# Reading a charged protein surface through minibinder substitutions

The surface this binder covers has two characters. One part is a helix studded with arginines, with a glutamate and a few hydrophobic side chains among them. The other is a long loop rich in aspartate. Both belong to an alkyl hydroperoxide reductase subunit C/thiol specific antioxidant domain-containing protein from Haloarculaceae.

Target sequence: MTDTTTGSDRYFDFELDNVGAGSATLTSERLAADHDYVLAVLLRNHYCPLCRDLVSRLADHYGEFATRGTAVVPVLPDIRERALVWHRRYELPFPMLADPTDDGVDDDRRDVPPDEFDAFAPFQRTIPSLPGVVLFECVEDRLRIVSRHGGPKPQDVPTIDALVDRIDVHRDDGTVDVGDGVRADG

The starting design, an 88-residue minibinder: SSKEAKQELRELAAKLLAGGGSISRGAYKRLQRIMKRMSLEDLQELVQEFAARIAELQAAGNPDDDDEIEFNELMKVIVEEFIQENFN

In silico complex, binder last:
């Protein structure tokens, strides 16, 4: 029997160091328990100008995400201390996750590039260019993949309005019962 | 000795900066092993050396120095976190 199901629902779990808002170790389970959505922001590296601009715009508009039950969670493919320096420099109001690749104990001669994710590697491979975003729906205590967004070029980073609209569209598509039967007086 | 380890750390940091400032997991482990052989006093002196370099570069105001400033900030944080974890 060959399974040909495309786009089947996939869940994503993680436990990573957090140098930003929240606990020093942040889990997908905690995020899912506390939010309706998680917007993971996959950063290219510590000196990426487009990444700096994106997180700054997200910080300026954080209220729009918060009112939609959405956690904004940037992820840097680098050691914890690099994420901390980066986070302090921009004073961001949300989490900042470090997701460095483990290069093995016995290979001191061959460095793993700091621009590669470990836990988020599957998303890095399917997004044409970074920075990019992954939208998750929180289902019970897990994160369900909704969409992956990023253009073929770094300049194709989604706008804040586009990100908010995607959350709204997904939320509306899940609504099967319009509330005309619960209308209070006008 | 602690002084020899301190010089080893300076040399490794200089090599890492010359290579672009990236720190692999292997290089990170080497930094940890070097710092394990250092006294608190020598670790604190390194923190001050990195801080002084940051201040010097900031005072010069040359935008071409931004990467070196960030690298010194990174090294300062690495040493500070080591002190916190091992001496407090």
């Amino acid at each position: 029997m060959t399974d040909t199901t495309t786009g089947s629902d996939r869940y994503f779990d993680f436990e990573l160091d957090n140098v930003g808002a929240g606990s020093a170790t942040l889990t997908s389970e905690r995020l899912a328990a506390d939010h309706d959505y998680v917007l993971a922001v996959l950063l290219r590296n510590h000196y990426c100008p487009l990444c700096r601009d994106l997180v700054s715009r997200l910080a300026d508009h954080y209220g729009e995400f918060a009112t939609r039950g959405t956690a904004v969670v940037p992820v840097l493919p680098d050691i914890r201390e690099r994420a901390l320096v980066w986070h302090r420099r921009y004073e961001l109001p949300f989490p900042m996750l470090a997701d460095p690749t483990d290069d093995g104990v016995d290979d001191d001669r061959r460095d793993v590039p700091p621009d590669e994710f470990d836990a988020f590697a599957p998303f890095q491979r399917t997004i044409p260019s970074l920075p990019g975003v992954v939208l998750f729906e929180c289902v019970e205590d897990r994160l369900r993949i909704v969409s992956r967004h990023g253009g073929p070029k770094p300049q194709d980073v989604p706008t804040i309005d586009a990100l908010v609209d995607r959350i709204d569209v997904h939320r509306d598509d899940g609504t099967v019962d319009v509330g005309d039967g619960v209308r209070a007086d006008g | 000795s602690s002084k020899e380890a301190k010089q080893e750390l300076r040399e490794l940091a200089a090599k890492l900066l010359a290579g672009g400032g990236s720190i692999s997991r292997g290089a990170y482990k080497r930094l940890q092993r070097i710092m394990k052989r250092m006294s608190l006093e020598d670790l604190q002196e390194l923190v001050q050396e990195f801080a002084a370099r940051i201040a010097e570069l900031q005072a010069a105001g040359n935008p071409d120095d931004d990467d070196e400033i960030e690298f010194n900030e990174l090294m300062k944080v690495i040493v500070e976190e080591f002190i916190q974890e091992n001496f407090n």

Every structure and outcome here is a model's prediction, not a laboratory measurement. Each design is built from, and compared with, the best one so far, called the parent. Both chains happen to have a Glu81, so watch which one is meant.

## Design 1: Glu70Leu/Glu73Asn

Predicted binding by the Glu70Leu/Glu73Asn variant trails far behind that of the parent. In the parent, both glutamates sit on the binder's fourth helix. Glu70 rests against target His46 and forms salt bridges with Arg82 and Arg89, while Glu73 lies on target Val85 and also pairs with Arg89.

With neutral side chains in their place, the model finds no convincing way to dock the binder. Lost charge pairing is a likely cause, though the substitutions cannot be judged separately.

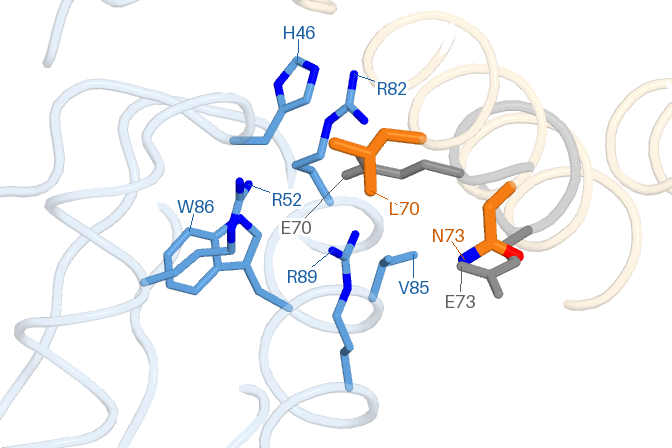
Glu70Leu/Glu73Asn, with old side chains in gray, new ones in orange and target residues, including Arg82, Val85 and Arg89, in blue. Throughout, dashed lines are the polar contacts of just the one model drawn; some don't hold up in repeat predictions, and the text doesn't count them.

## Design 2: Arg25Glu/Glu81Asp

Given Arg25Glu/Glu81Asp, the model expects diminished binding. Arg25, on the binder's second helix, forms a salt bridge with target Asp102. Glutamate still lies against that aspartate, and against Pro100, but now carries the same charge as the loop.

On the fourth helix, the shorter Asp81 keeps the link to target Arg80 but sits close to the target's own Glu81. Either repulsion could hurt, and new salt bridges elsewhere apparently do not compensate.

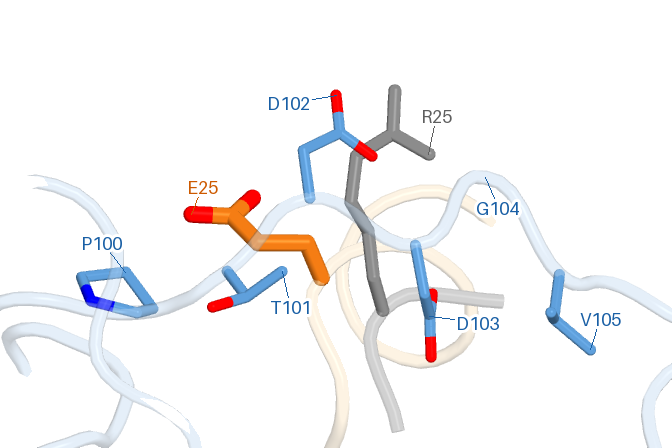
Arg25Glu beside the target loop from Pro100 to Val105.

## Design 3: Glu70Gln/Ile78Tyr

With Glu70Gln/Ile78Tyr, the design is predicted to rank far below the parent as a binder. Glutamine keeps the shape of Glu70 without the charge that attracts the target's arginines. Tyrosine puts a large ring where binder Ile78 fits against target Glu81. No reliable complex emerges, so lost charge, crowding or both may be responsible.

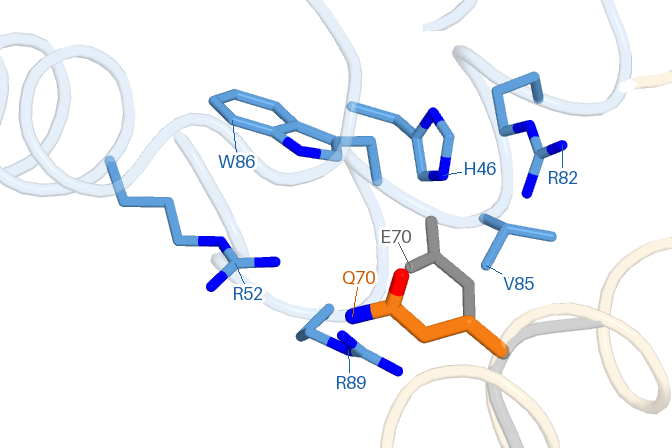
Glu70Gln overlaid on the parent's pose, near target Arg52, Arg82 and Arg89.

## Design 4: Tyr28Phe/Glu70Tyr

Tyr28Phe/Glu70Tyr makes for a poorer predicted binder than the parent. On the second helix, Phe28 still leans on target Ile79 and Glu81, but lacks the hydroxyl that hydrogen bonds to the glutamate. Binder Tyr70 lies against target Arg52 and Arg89 and hydrogen bonds to Tyr90. These contacts may be a poor trade for the salt bridges of Glu70.

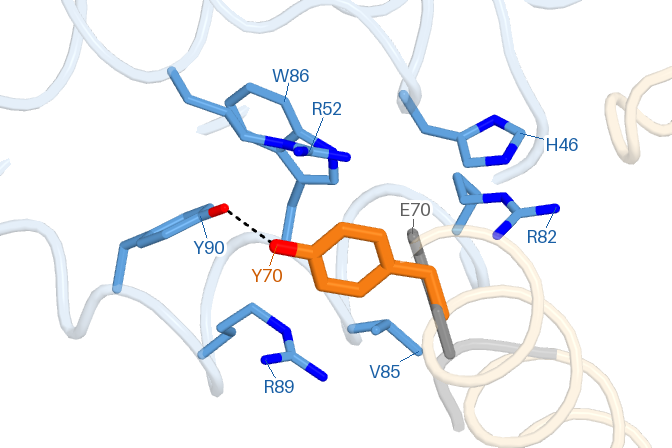
Glu70Tyr among target Arg52, Arg82, Arg89 and Tyr90.

## Design 5: Lys29Glu/Arg33His

Should the binder carry Lys29Glu/Arg33His, its affinity is expected to fall. Direct contacts do not explain this: Lys29 only grazes target Gly104, and neither Arg33 nor the replacements hold a lasting contact. Longer-range electrostatics may matter, since the second helix becomes more negative beside an acidic loop.

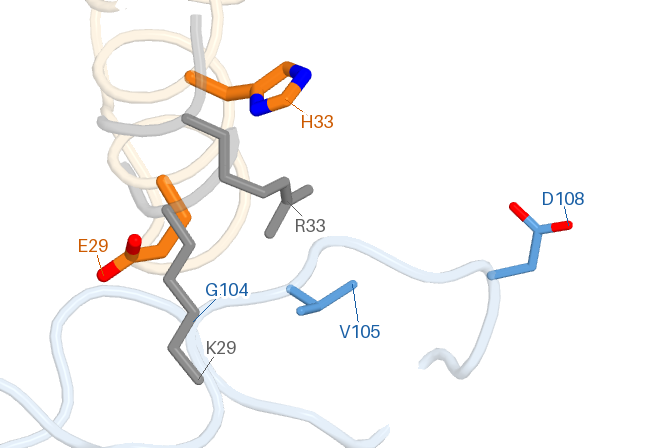
Lys29Glu/Arg33His with target Gly104, Val105 and Asp108.

## Design 6: Glu73Gln/Glu81Asp

Modelled binding by the Glu73Gln/Glu81Asp variant falls far short of the parent's. Gln73 removes the charge that pairs with target Arg89, and Asp81 shortens the side chain that reaches target Arg80. The model cannot place this binder with confidence, perhaps because the fourth helix loosens its hold at both sites at once.

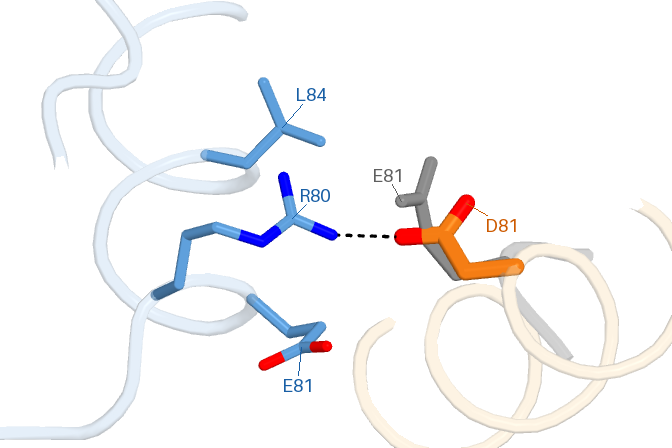
The binder's Glu81Asp beside target Arg80, Glu81 and Leu84.

## Design 7: Arg25Met/Lys29Arg

Given Arg25Met/Lys29Arg, the model expects greatly improved binding. Met25 gives up the salt bridge to target Asp102 and lays its flexible, nonpolar chain against Pro100 and Asp102. One helical turn along, Arg29 takes over the charge pairing. Where lysine hardly reaches the target, arginine bridges to Asp102 and Asp106 and hydrogen bonds to the backbone of Val105.

Arginine's broad guanidinium group can engage several oxygens at once, which suits this loop. The substitutions seem to divide the work, so the credit belongs to the pair. Both carry forward in the new parent.

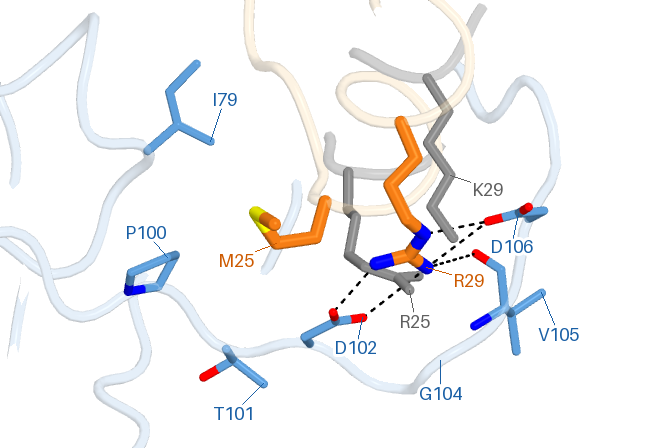
Arg25Met/Lys29Arg with target Pro100, Asp102, Val105 and Asp106.

## Design 8: Ser22Glu/Val77His

With Ser22Glu/Val77His, the design ranks far below its parent in predicted binding. Ser22, in a binder loop, only brushes target Arg82. Val77, on the fourth helix, nestles against target Glu81, Leu84 and Val85. The variant has no dependable docked structure. A larger, polar histidine may fit badly between the helices, though the new charge in the binder's loop could also contribute.

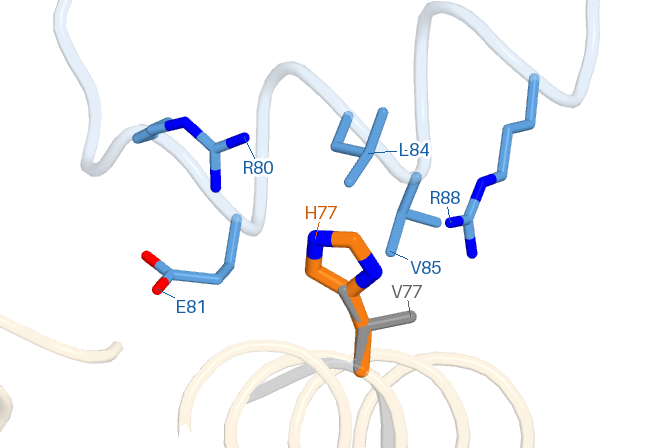
Val77His overlaid on the parent's pose, beside target Glu81, Leu84 and Val85.

## Design 9: Arg33Thr/Val77Asp

Arg33Thr/Val77Asp yields a much poorer predicted binder than the parent. In this parent, binder Arg33 pairs with target Asp106, a link that threonine loses. Asp77 gains a salt bridge to target Arg88, but gives up valine's packing and brings a charge to a partly hydrophobic patch. Those costs appear to outweigh the new contacts, both here and elsewhere.

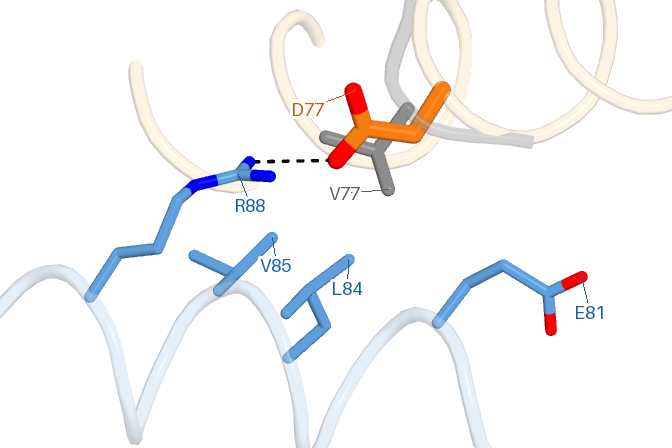
Val77Asp with target Glu81, Leu84, Val85 and Arg88.

## Design 10: Glu73Ala/Val77Trp

Should the binder carry Glu73Ala/Val77Trp, its computed affinity drops sharply. Alanine cannot pair with target Arg89 as Glu73 does, and tryptophan puts the largest side chain where a compact valine meets the target helix. The model settles on no clear binding mode, so lost charge and crowding are plausible explanations only.

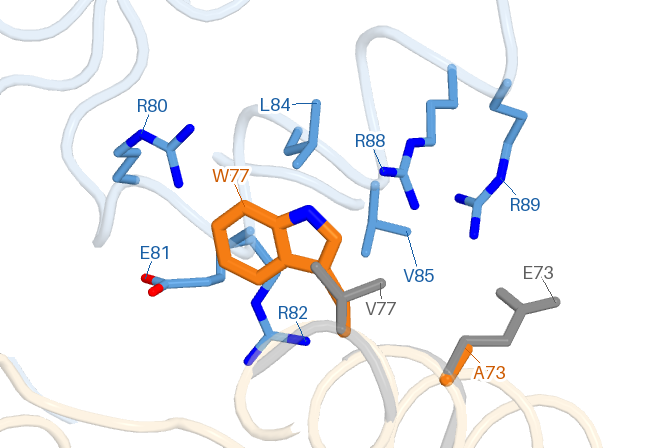
Glu73Ala/Val77Trp overlaid on the parent's pose, near target Glu81, Leu84, Val85 and Arg89.

## Design 11: Leu12Asn/Tyr28Arg

Predicted binding by the Leu12Asn/Tyr28Arg variant resembles that of the parent. Position 12, on the first helix, has no persistent contact with the target in either form. Arg28 lies against target Ile79 and Glu81 as tyrosine does, and replaces the hydrogen bond to that glutamate with a salt bridge.

This looks like an even exchange, and new hydrogen bonds from binder Ser22 to target Pro77 and Asp115 bring no evident gain. The parent stays.

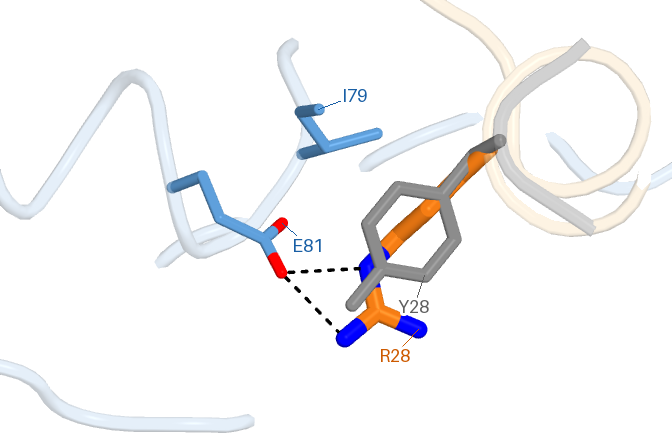
Tyr28Arg with target Ile79 and Glu81.

## Design 12: Ala27Tyr/Arg29Tyr

Given Ala27Tyr/Arg29Tyr, the model expects essentially unaltered binding. Tyr29 loses arginine's salt bridges, yet still touches and hydrogen bonds to target Asp102. Nearby on the second helix, Ala27 scarcely meets target Asp107, whereas Tyr27 rests on Asp108. Binder Asp66 also picks up target Arg52 and Arg89.

These gains may offset the loss, so arginine at position 29 is not indispensable in this setting. Neither substitution is kept.

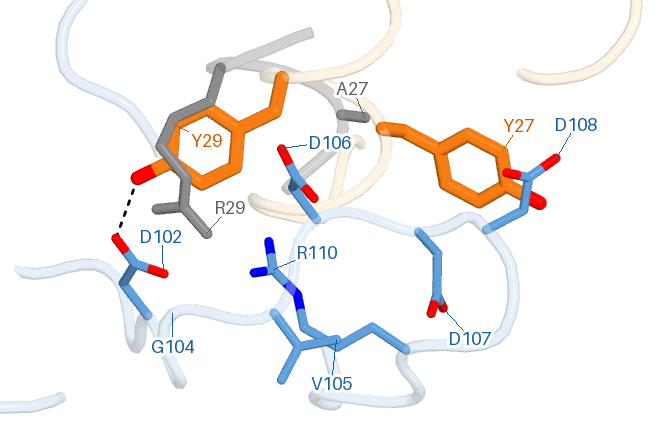
Ala27Tyr/Arg29Tyr with target Asp102, Asp106, Asp107 and Asp108.

## Design 13: Ala27Leu/Tyr28Thr

With Ala27Leu/Tyr28Thr, the design is expected to rank alongside the parent as a binder. The short Thr28 loses tyrosine's hydrogen bond and only skims target Ile79 and Glu81. Meanwhile, Leu27 reaches target Asp108, and binder Met25 gains contact with Ile79. Neighbouring residues seem able to cover for the missing ring. The parent is again retained.

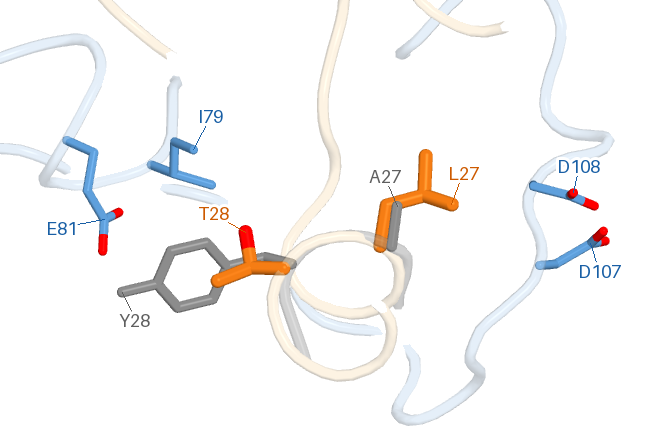
Ala27Leu/Tyr28Thr with target Ile79, Glu81, Asp107 and Asp108.

## Design 14: Met25Gln/Glu81Asp

Met25Gln/Glu81Asp gives a poorer predicted binder than the parent. Gln25 touches target Pro100 and Asp102 just as methionine does, though its polar tip may suit proline less well.

In this parent, binder Glu81 pairs with target Arg80 and Arg88 and rests on Leu84. Aspartate keeps only Arg80 and again sits near the like-charged target Glu81. That is the more visible change, but either substitution could contribute.

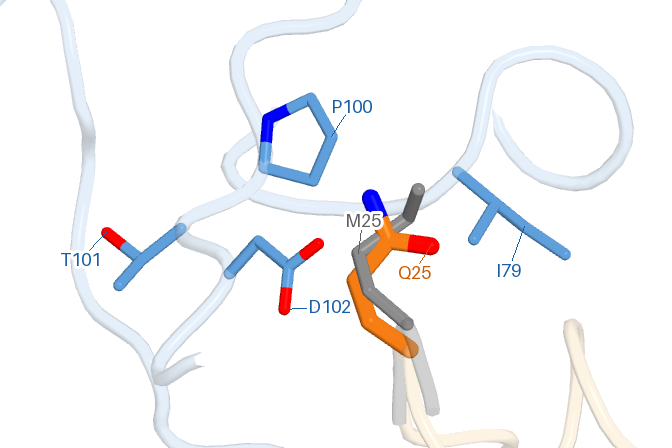
Met25Gln with target Ile79, Pro100, Thr101 and Asp102.

## Design 15: Met25Phe/Glu70His

Should the binder carry Met25Phe/Glu70His, its affinity is predicted to decline. Phe25 keeps methionine's contacts with target Pro100 and Asp102. His70 settles among target His46, Arg82, Val85 and Arg89 and hydrogen bonds to Arg82, but the salt bridge to Arg89 is gone. Close packing by a mostly neutral ring probably cannot replace a negative charge here, although phenylalanine may share the blame.

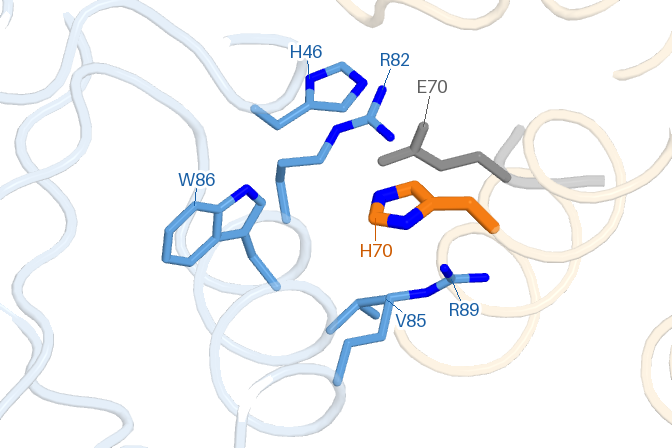
Glu70His among target His46, Arg82, Val85, Trp86 and Arg89.

## Design 16: Leu74Val/Val77Ala

Predicted binding by the Leu74Val/Val77Ala variant surpasses that of the parent. Both substitutions trim nonpolar side chains on the fourth helix. Val74 keeps leucine's contacts with target Glu81 and Arg82 and adds Val85. Ala77 lets go of target Leu84 and Val85, touching only Glu81.

Elsewhere, binder Gly20, Ser22 and Arg29 gain hydrogen bonds to target Tyr47, His46 and Gly104, respectively. A flatter helix face may let the whole binder seat more comfortably. Both substitutions are kept.

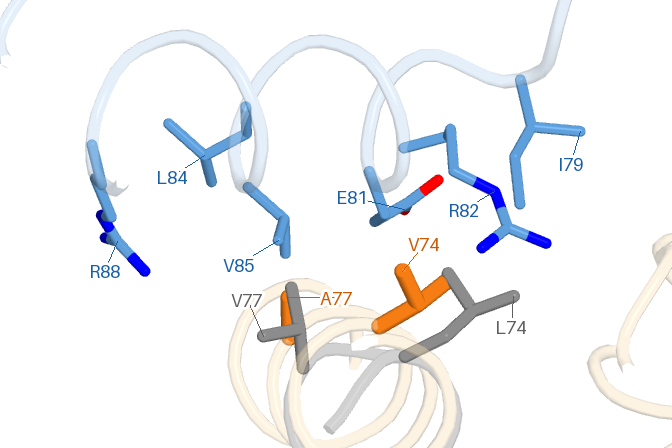
Leu74Val/Val77Ala with target Glu81, Arg82, Leu84 and Val85.

## The assembled design: Arg25Met/Lys29Arg/Leu74Val/Val77Ala

Design 16 is the best of the series, with predicted binding far above that of the starting design and a confidently modelled interface.

Its sequence: SSKEAKQELRELAAKLLAGGGSISMGAYRRLQRIMKRMSLEDLQELVQEFAARIAELQAAGNPDDDDEIEFNEVMKAIVEEFIQENFN

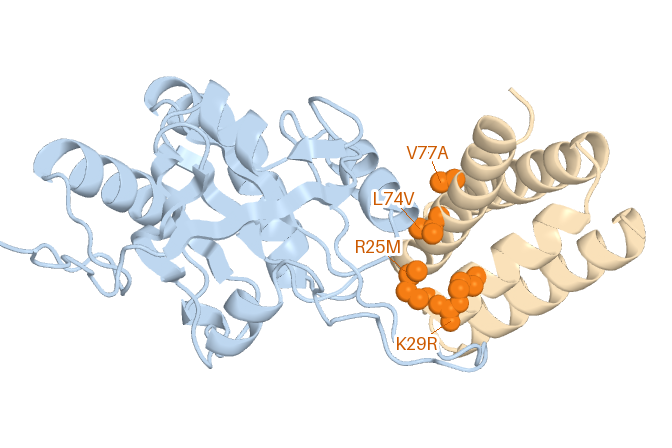
The whole final complex, with the target in pale blue, the binder in pale orange and side chains that differ from the start as orange spheres.

## What this target wants from a binder

Every substitution here comes paired with another, so preferences at single positions are inferences.

Facing the target's arginines, the predictions favor glutamate at binder positions 70, 73 and 81. In the final complex, Glu70 pairs with target Arg52, Arg82 and Arg89, Glu73 with Arg89, and Glu81 with Arg80. Every design that neutralizes position 70 or 73, or shortens position 81, loses ground. Between these charges, the predictions favor small nonpolar residues: valine at 74 and alanine at 77. Designs with a bulky or acidic residue at 77 fare much worse.

Facing the acidic loop, the favored combination is methionine at binder position 25, against target Pro100, and arginine at 29. Binder Arg30 and Arg33 support them by pairing with target Asp108 and Asp106. This helix has some latitude: the changes tried at 27 and 28 in designs 11 to 13 are tolerated, as is tyrosine at 29 alongside Tyr27. The preceding binder loop, Gly20 to Ile23, adds hydrogen bonds and packing.

The predictions therefore argue against adding acids to the second helix, stripping them from the fourth, or crowding the place where the fourth helix meets the target.